Interviewer: The target is an archaeal acetyltransferase: MRSDSRFKNKGHRTKGKIDIGCDVWVGADSTILGGVNVGHGAIIGADSVVTKDVEPYSIVAGNPAKHIKYRFSEKIRNQLLELKWWEWDEEKIERNKKFFSTDLREVDDVYSLIR

The starting design is a 93-residue minibinder: QDIELIFRVGNLFELRVRISENGNMRISQIPAPESDAEELSIEEEKREIRERYEEGKERIKRKSKLSANQKRNGLRLLHSIVLRLLIFLILQQ

Predicted complex (target, then binder):
Amino acid sequence: MRSDSRFKNKGHRTKGKIDIGCDVWVGADSTILGGVNVGHGAIIGADSVVTKDVEPYSIVAGNPAKHIKYRFSEKIRNQLLELKWWEWDEEKIERNKKFFSTDLREVDDVYSLIR
Amino acid sequence: QDIELIFRVGNLFELRVRISENGNMRISQIPAPESDAEELSIEEEKREIRERYEEGKERIKRKSKLSANQKRNGLRLLHSIVLRLLIFLILQQ
């Protein structure tokens, strides 16, 4: 795999930056030290240096990165850890688009969304 | 010799994952270069991402300077990144 040959300058445009609704972004220019485990659903803020394990569904940022908050209530985090959606095959992911597009901060029971 | 993996998502961005010989991992997002190239369908984009993922896994597994723990962490992070990219594409349908 190679970079597109039209990349000639690292400082080129940032216009059109894309927000990804399901938080697929690890923040730009972040470094994760070797040996660190990053839990499922964690968010790493831009320009962070992650020096210690990151709990599932934790938001961390900074250098060194520190816990800022959890993404969801404890009940929802526990349900997600039990559900283990990251083990789903593509067909199950595709039939559960609503689960991935729903703001889980507004939900009392994750299992009500699962098909 | 660092491992650099590049995941191009259409004409939106490239996600670059660099794994240093000491096991440190750096993730960068760069805007996609402007291109006249025909856009890939979402299914074609998913296939490209999976191909880069399989290549990345093999490169990590073969890197003799990484310890077993460093390889495991790299593979776990790579899987998480790829899964989130695939979900991103699925949600655009």

How does it sit?

Designer: Its third strand pairs with the target's backbone from Asp29 to Gly34. Its second helix lies against target Trp85, Trp86 and Phe100, while its first forms salt bridges with target Glu90 and Glu94. All structures and outcomes here are computed, not measured.

Interviewer: What do P31T and A32Q do?

Designer: Neither original residue, at the third strand's end, steadily touches the target. The modelled interaction is essentially unchanged, so the starting design stays. The pose shifts, but the new side chains find no partners either.

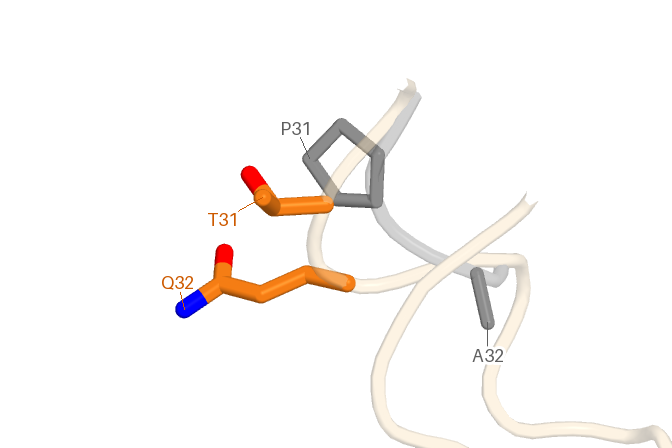
P31T and A32Q, with the old binder overlaid on the new pose and no target residue nearby; close-ups show old side chains gray, new ones orange and target residues blue. These views use one predicted model apiece and draw its polar contacts as dashes; the description keeps to bonds found in a majority of the models.

Interviewer: And E34Q, S35P and E55I?

Designer: These loop and first-helix positions lack steady contacts. The replacements are predicted to be harmless, but aren't kept. They remain unengaged, and a shifted pose drops some second-helix contacts.

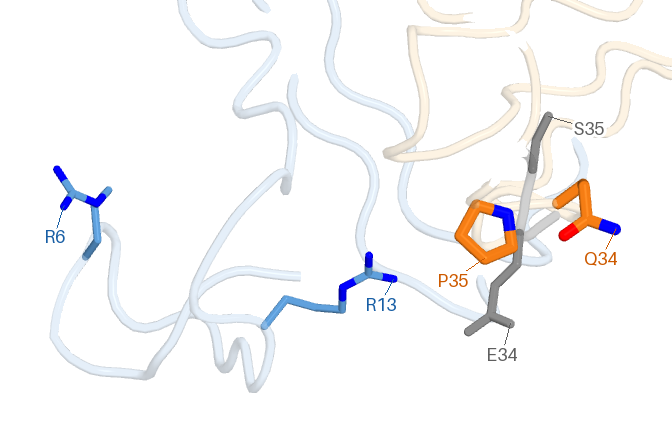
E34Q and S35P, with target Arg6 and Arg13.

Interviewer: What about R26H, L83M and I87Y?

Designer: Binder Arg26 forms a salt bridge with target Asp29, while Leu83 and Ile87 cover the patch around target Trp85. The calculation strongly disfavors this step. His26 turns to target Thr31, Met83 to Ile93, and Tyr87 keeps only Phe100. Losing the bridge and the tryptophan packing probably hurts.

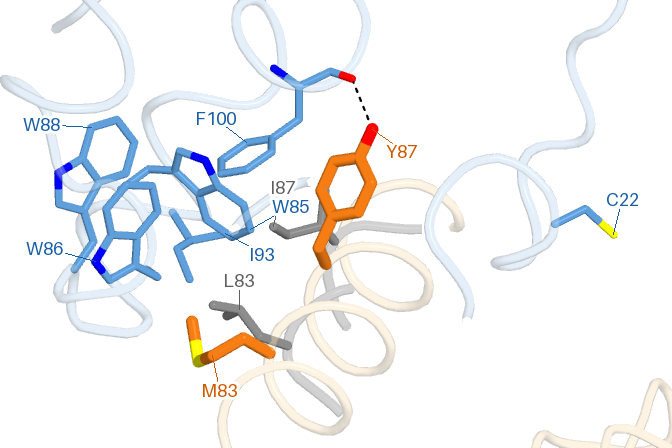
I87Y and L83M, with target Trp85, Trp86, Ile93 and Phe100.

Interviewer: Next, M25F, S28T and I87R?

Designer: Binder Met25 pairs with target Ile32, Ser28 grazes target Asp29, and Ile87 rests on target Cys22, Trp85 and Phe100. The modelled interaction gets much weaker, and no reliable pose emerges. A charge in that hydrophobic patch is one possible cause.

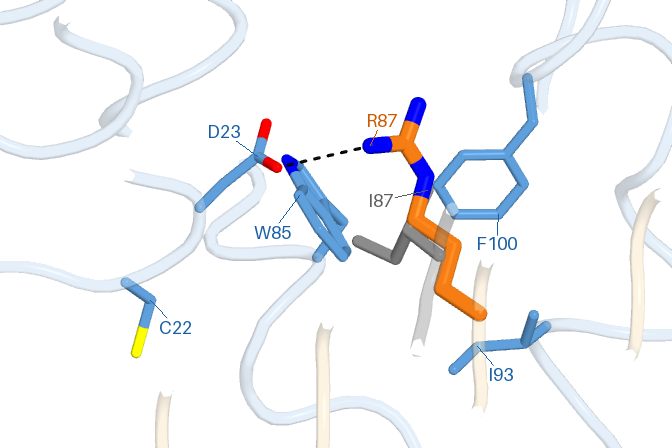
I87R, with target Cys22, Trp85 and Phe100.

Interviewer: How do R76K and L91A fare?

Designer: On the second helix, Arg76 hydrogen-bonds to target Asn37, and Leu91 lies against target Lys97 and Phe100. The pair is predicted to be harmful. Neither new residue holds a contact, perhaps because both have less reach.

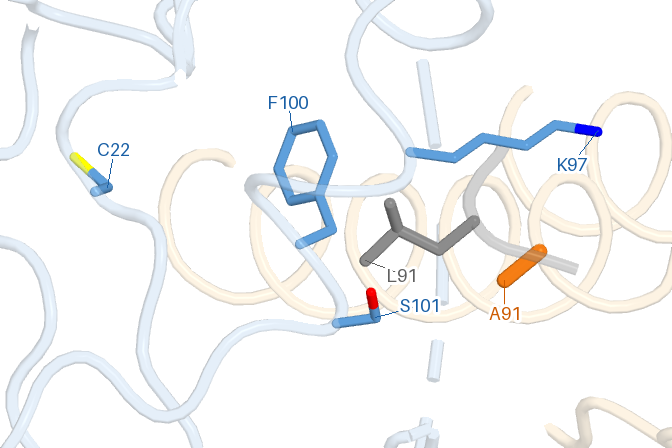
L91A, with target Lys97, Phe100 and Ser101.

Interviewer: And R26K with Q29T?

Designer: In the pairing strand, Arg26 bridges to target Asp29, while Gln29 only brushes target Ile18 and Ala28. The modelled interaction gets much stronger, making this the best design so far. Lys26 preserves the bridge, and Thr29 meets target Trp25 and hydrogen-bonds to Val26's backbone. As the pose shifts, binder Met25 reaches target Ile18 and Ile20. Threonine suits strands and may improve the seating, though neither replacement is isolated.

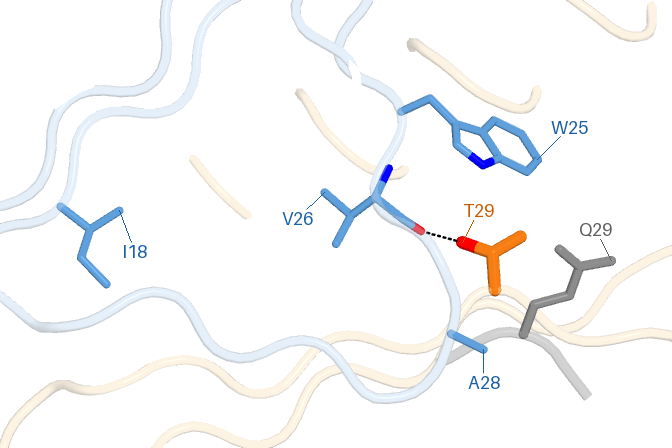
Q29T, with target Trp25 and Val26.

Interviewer: From there, F13M, N24V and L83I?

Designer: Binder Phe13 touches target Trp25, Asn24 contacts target Leu33 and Gly34's backbone, and Leu83 meets both target Trp85 and Trp86. The calculation favors the set, which becomes the best design so far. Met13 keeps Trp25, Val24 keeps Leu33 without the hydrogen bond, and Ile83 trades Trp86 for Ile93. Closer hydrophobic matching may explain the shared gain.

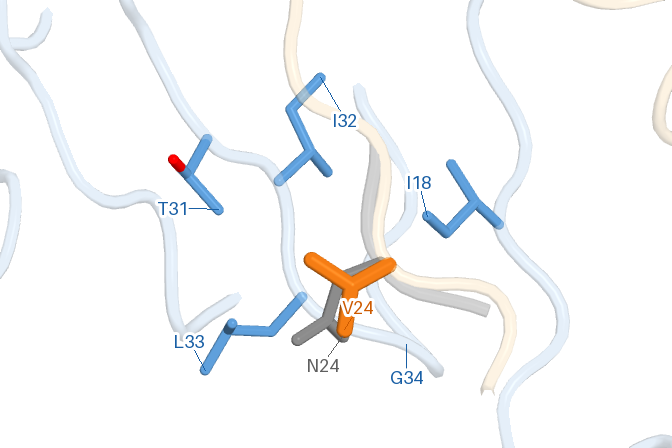
N24V, with target Leu33 and Gly34.

Interviewer: What happens with K26P, R84F and L91M?

Designer: Binder Lys26 now just leans on target Asp29, Arg84 bridges to target Asp23, and Leu91 covers target Lys97, Phe100 and Ser101. This step is predicted to be very harmful. Phe84 has no partner, Met91 loses Phe100, and Pro26 moves to target Trp25 and Val26. Proline, lacking a backbone NH, may distort the strand.

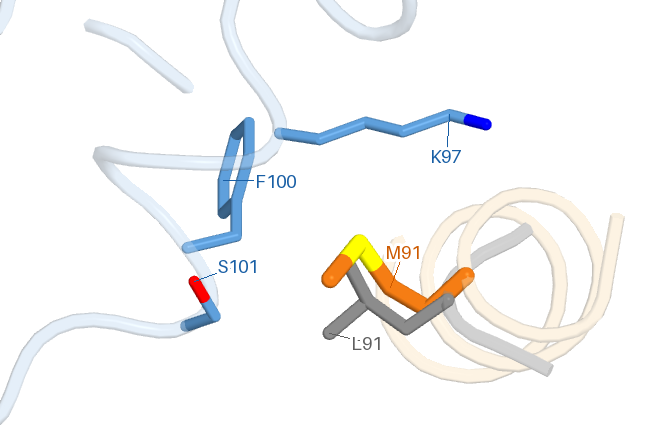
L91M, with target Lys97, Phe100 and Ser101.

Interviewer: Then R76Q and I87V?

Designer: In the current pose, binder Arg76 bridges to target Asp19 and hydrogen-bonds to Ile20's backbone, while Ile87 touches target Trp85 and Phe100. The modelled interaction weakens sharply. Gln76 loses both polar links, and Val87 swaps Trp85 for Ile93. Either change could be responsible.

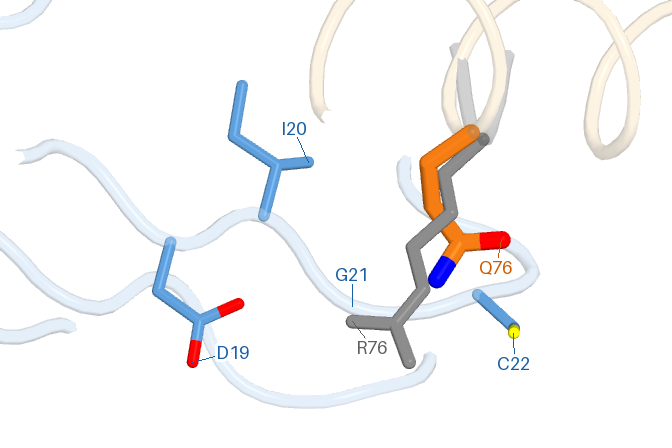
R76Q, with target Asp19, Ile20, Gly21 and Cys22.

Interviewer: What about K26S and L91E?

Designer: Binder Lys26 contacts target Asp29, and Leu91 sits by target Phe100. The pair is heavily disfavored by the calculation. Ser26 loses its partner, two strand hydrogen bonds disappear, and Glu91 hardly reaches the target. A carboxylate probably suits that aromatic surface poorly.

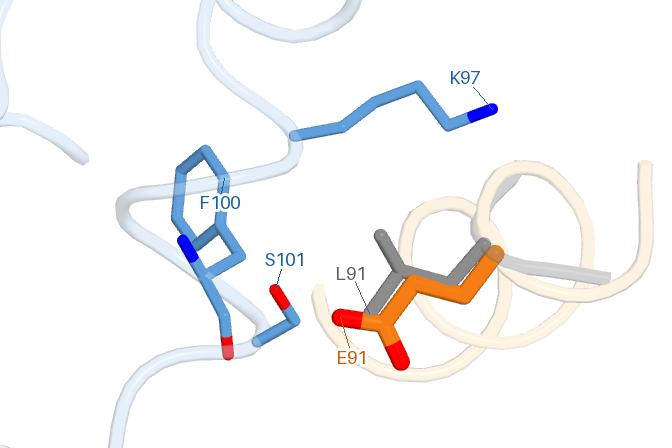
L91E, with target Lys97, Phe100 and Ser101.

Interviewer: And I30V, R62N and S67D?

Designer: Only binder Ile30 has a steady partner, target Ala28. The modelled interaction becomes far weaker. None of the new residues holds a contact, and the shifted pose loses packing at binder positions 13, 24 and 25. Why it shifts is unclear.

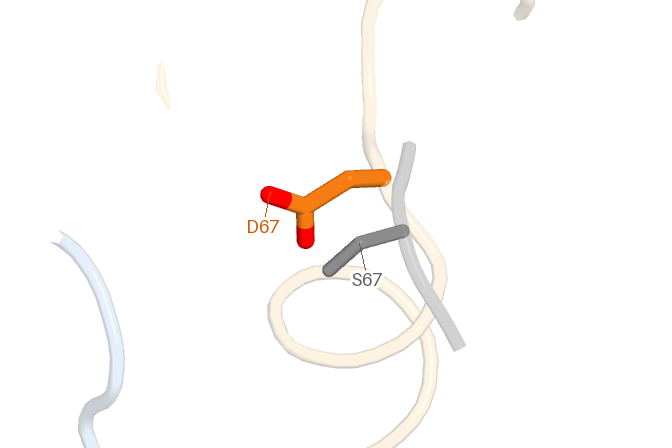
S67D, with no target residue close enough to draw.

Interviewer: How about R50Y, R72E and I87V?

Designer: Binder Arg50 and Arg72 bridge to target Glu90 and Asp19, respectively, and Ile87 touches target Trp85 and Phe100. The combination is predicted to be harmless, though it isn't adopted. Tyr50 hydrogen-bonds to Glu90, Glu72 disengages, and Val87 again trades Trp85 for Ile93. Valine's tolerance here suggests that R76Q drives the earlier loss.

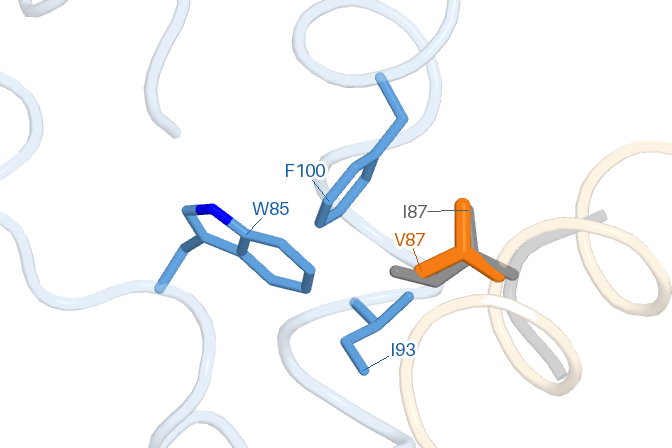
I87V, with target Trp85, Ile93 and Phe100.

Interviewer: Next, E14D and N69Q?

Designer: Binder Glu14 has no steady partner, while Asn69 rests on target Lys17 and hydrogen-bonds to Ile18's backbone. The calculation strongly disfavors them. Asp14 stays unengaged, and Gln69 loses Lys17 but adds a hydrogen bond to target Asp19. These contacts don't explain so large a drop.

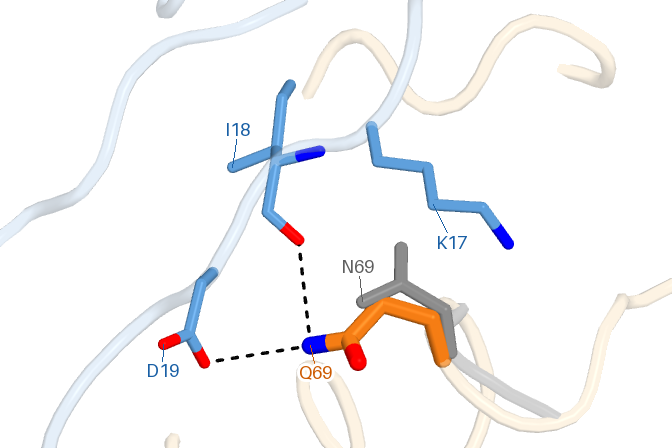
N69Q, with target Lys17, Ile18 and Asp19.

Interviewer: And N69Q with M13E and V24I?

Designer: Besides those Asn69 contacts, binder Met13 touches target Trp25 and Val24 touches target Leu33. The modelled interaction gets weaker. Glu13 only skims Trp25, Ile24 keeps Leu33, and Gln69 again exchanges Lys17 for Asp19. Both glutamine variants also lose packing on target Ala28, hinting that the longer amide disturbs the fit.

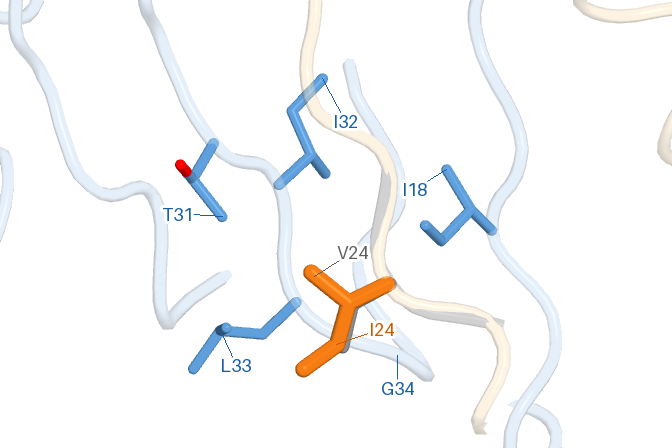
V24I, with target Ile32 and Leu33.

Interviewer: What do N69E, N73D and L77I do?

Designer: The original second-helix residues grip the target from Lys17 to Ile20, with both asparagines bonding to backbone. The predicted harm is large. The pose shifts, Glu69 disengages, and Asp73 and Ile77 merely graze other target residues. Carboxylates cannot donate hydrogen bonds as amides do, and target Asp19 may repel them.

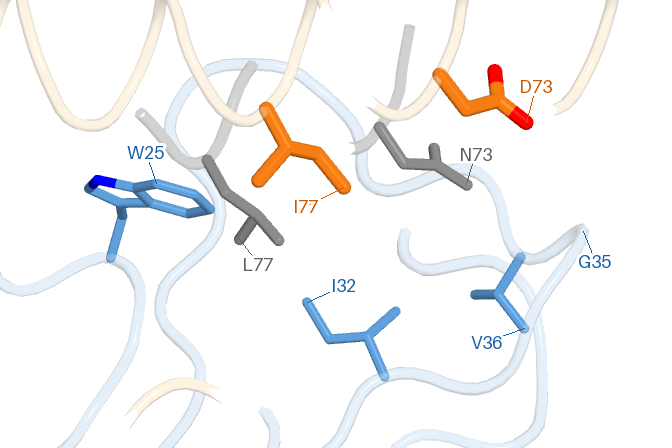
N73D and L77I, with the old binder overlaid on the new pose, near target Ile32, Gly35 and Val36.

Interviewer: Then S20A, T29A and I81V?

Designer: Binder Ser20 has no steady contact, Thr29 engages target Trp25 and Val26, and Ile81 brushes Trp25. The modelled interaction gets much weaker. Ala20 and Val81 have no partners, and Ala29 keeps Trp25 but loses the Val26 hydrogen bond. Threonine's hydroxyl or strand preference may matter.

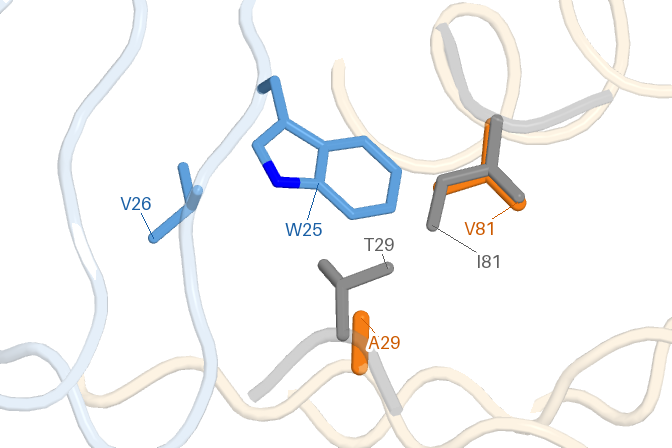
T29A and I81V, with target Trp25 and Val26.

Interviewer: And K26V, N69S and R72Y?

Designer: Binder Lys26 meets target Asp29, Asn69 holds target Lys17 and Ile18, and Arg72 bridges to target Asp19. This step is sharply disfavored by the calculation. Val26 scarcely touches the target, Ser69 keeps only Lys17, and Tyr72 disengages. Since losing Arg72 is tolerated in another combination, positions 26 and 69 are likelier causes.

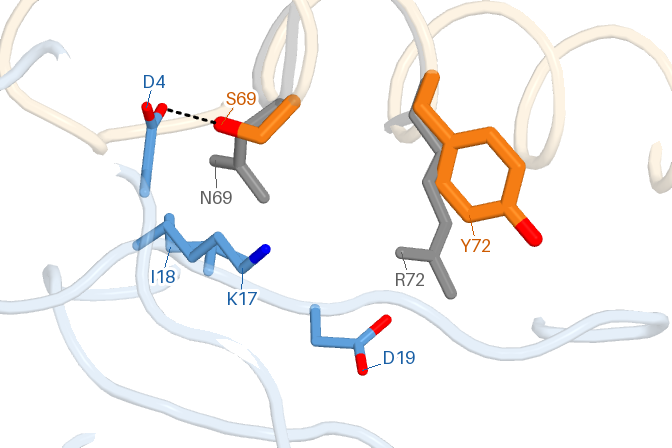
N69S and R72Y, with target Lys17, Ile18 and Asp19.

Interviewer: Which design comes out best overall?

Designer: The one carrying R26K, Q29T, F13M, N24V and L83I, with a confidently modelled interface and a much stronger predicted interaction than the start: QDIELIFRVGNLMELRVRISENGVMKISTIPAPESDAEELSIEEEKREIRERYEEGKERIKRKSKLSANQKRNGLRLLHSIVIRLLIFLILQQ

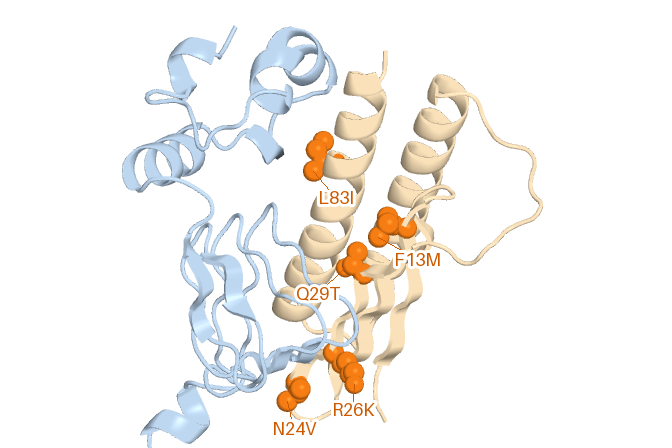
The final complex, with the target pale blue, the binder pale orange and side chains that differ from the start as orange spheres.

Interviewer: So what does this target want?

Designer: The predictions favor three anchors, though grouped replacements leave individual roles uncertain. One is a strand paired with target Asp29 to Ile32, with hydrophobic side chains at binder positions 24, 25 and 27, lysine at 26 and threonine at 29. Another is a set of hydrogen-bond donors, binder Asn69, Asn73 and Arg76, facing target Ile18 to Ile20. The third is branched hydrophobic side chains at binder positions 83, 87 and 91, covering target Trp85, Ile93 and Phe100.

The salt bridges from binder Arg50 and Arg72 look more negotiable. The calculations argue against proline in the pairing strand, acids replacing those asparagines, charges at 87 or 91, and trimming 29 or 91 to alanine.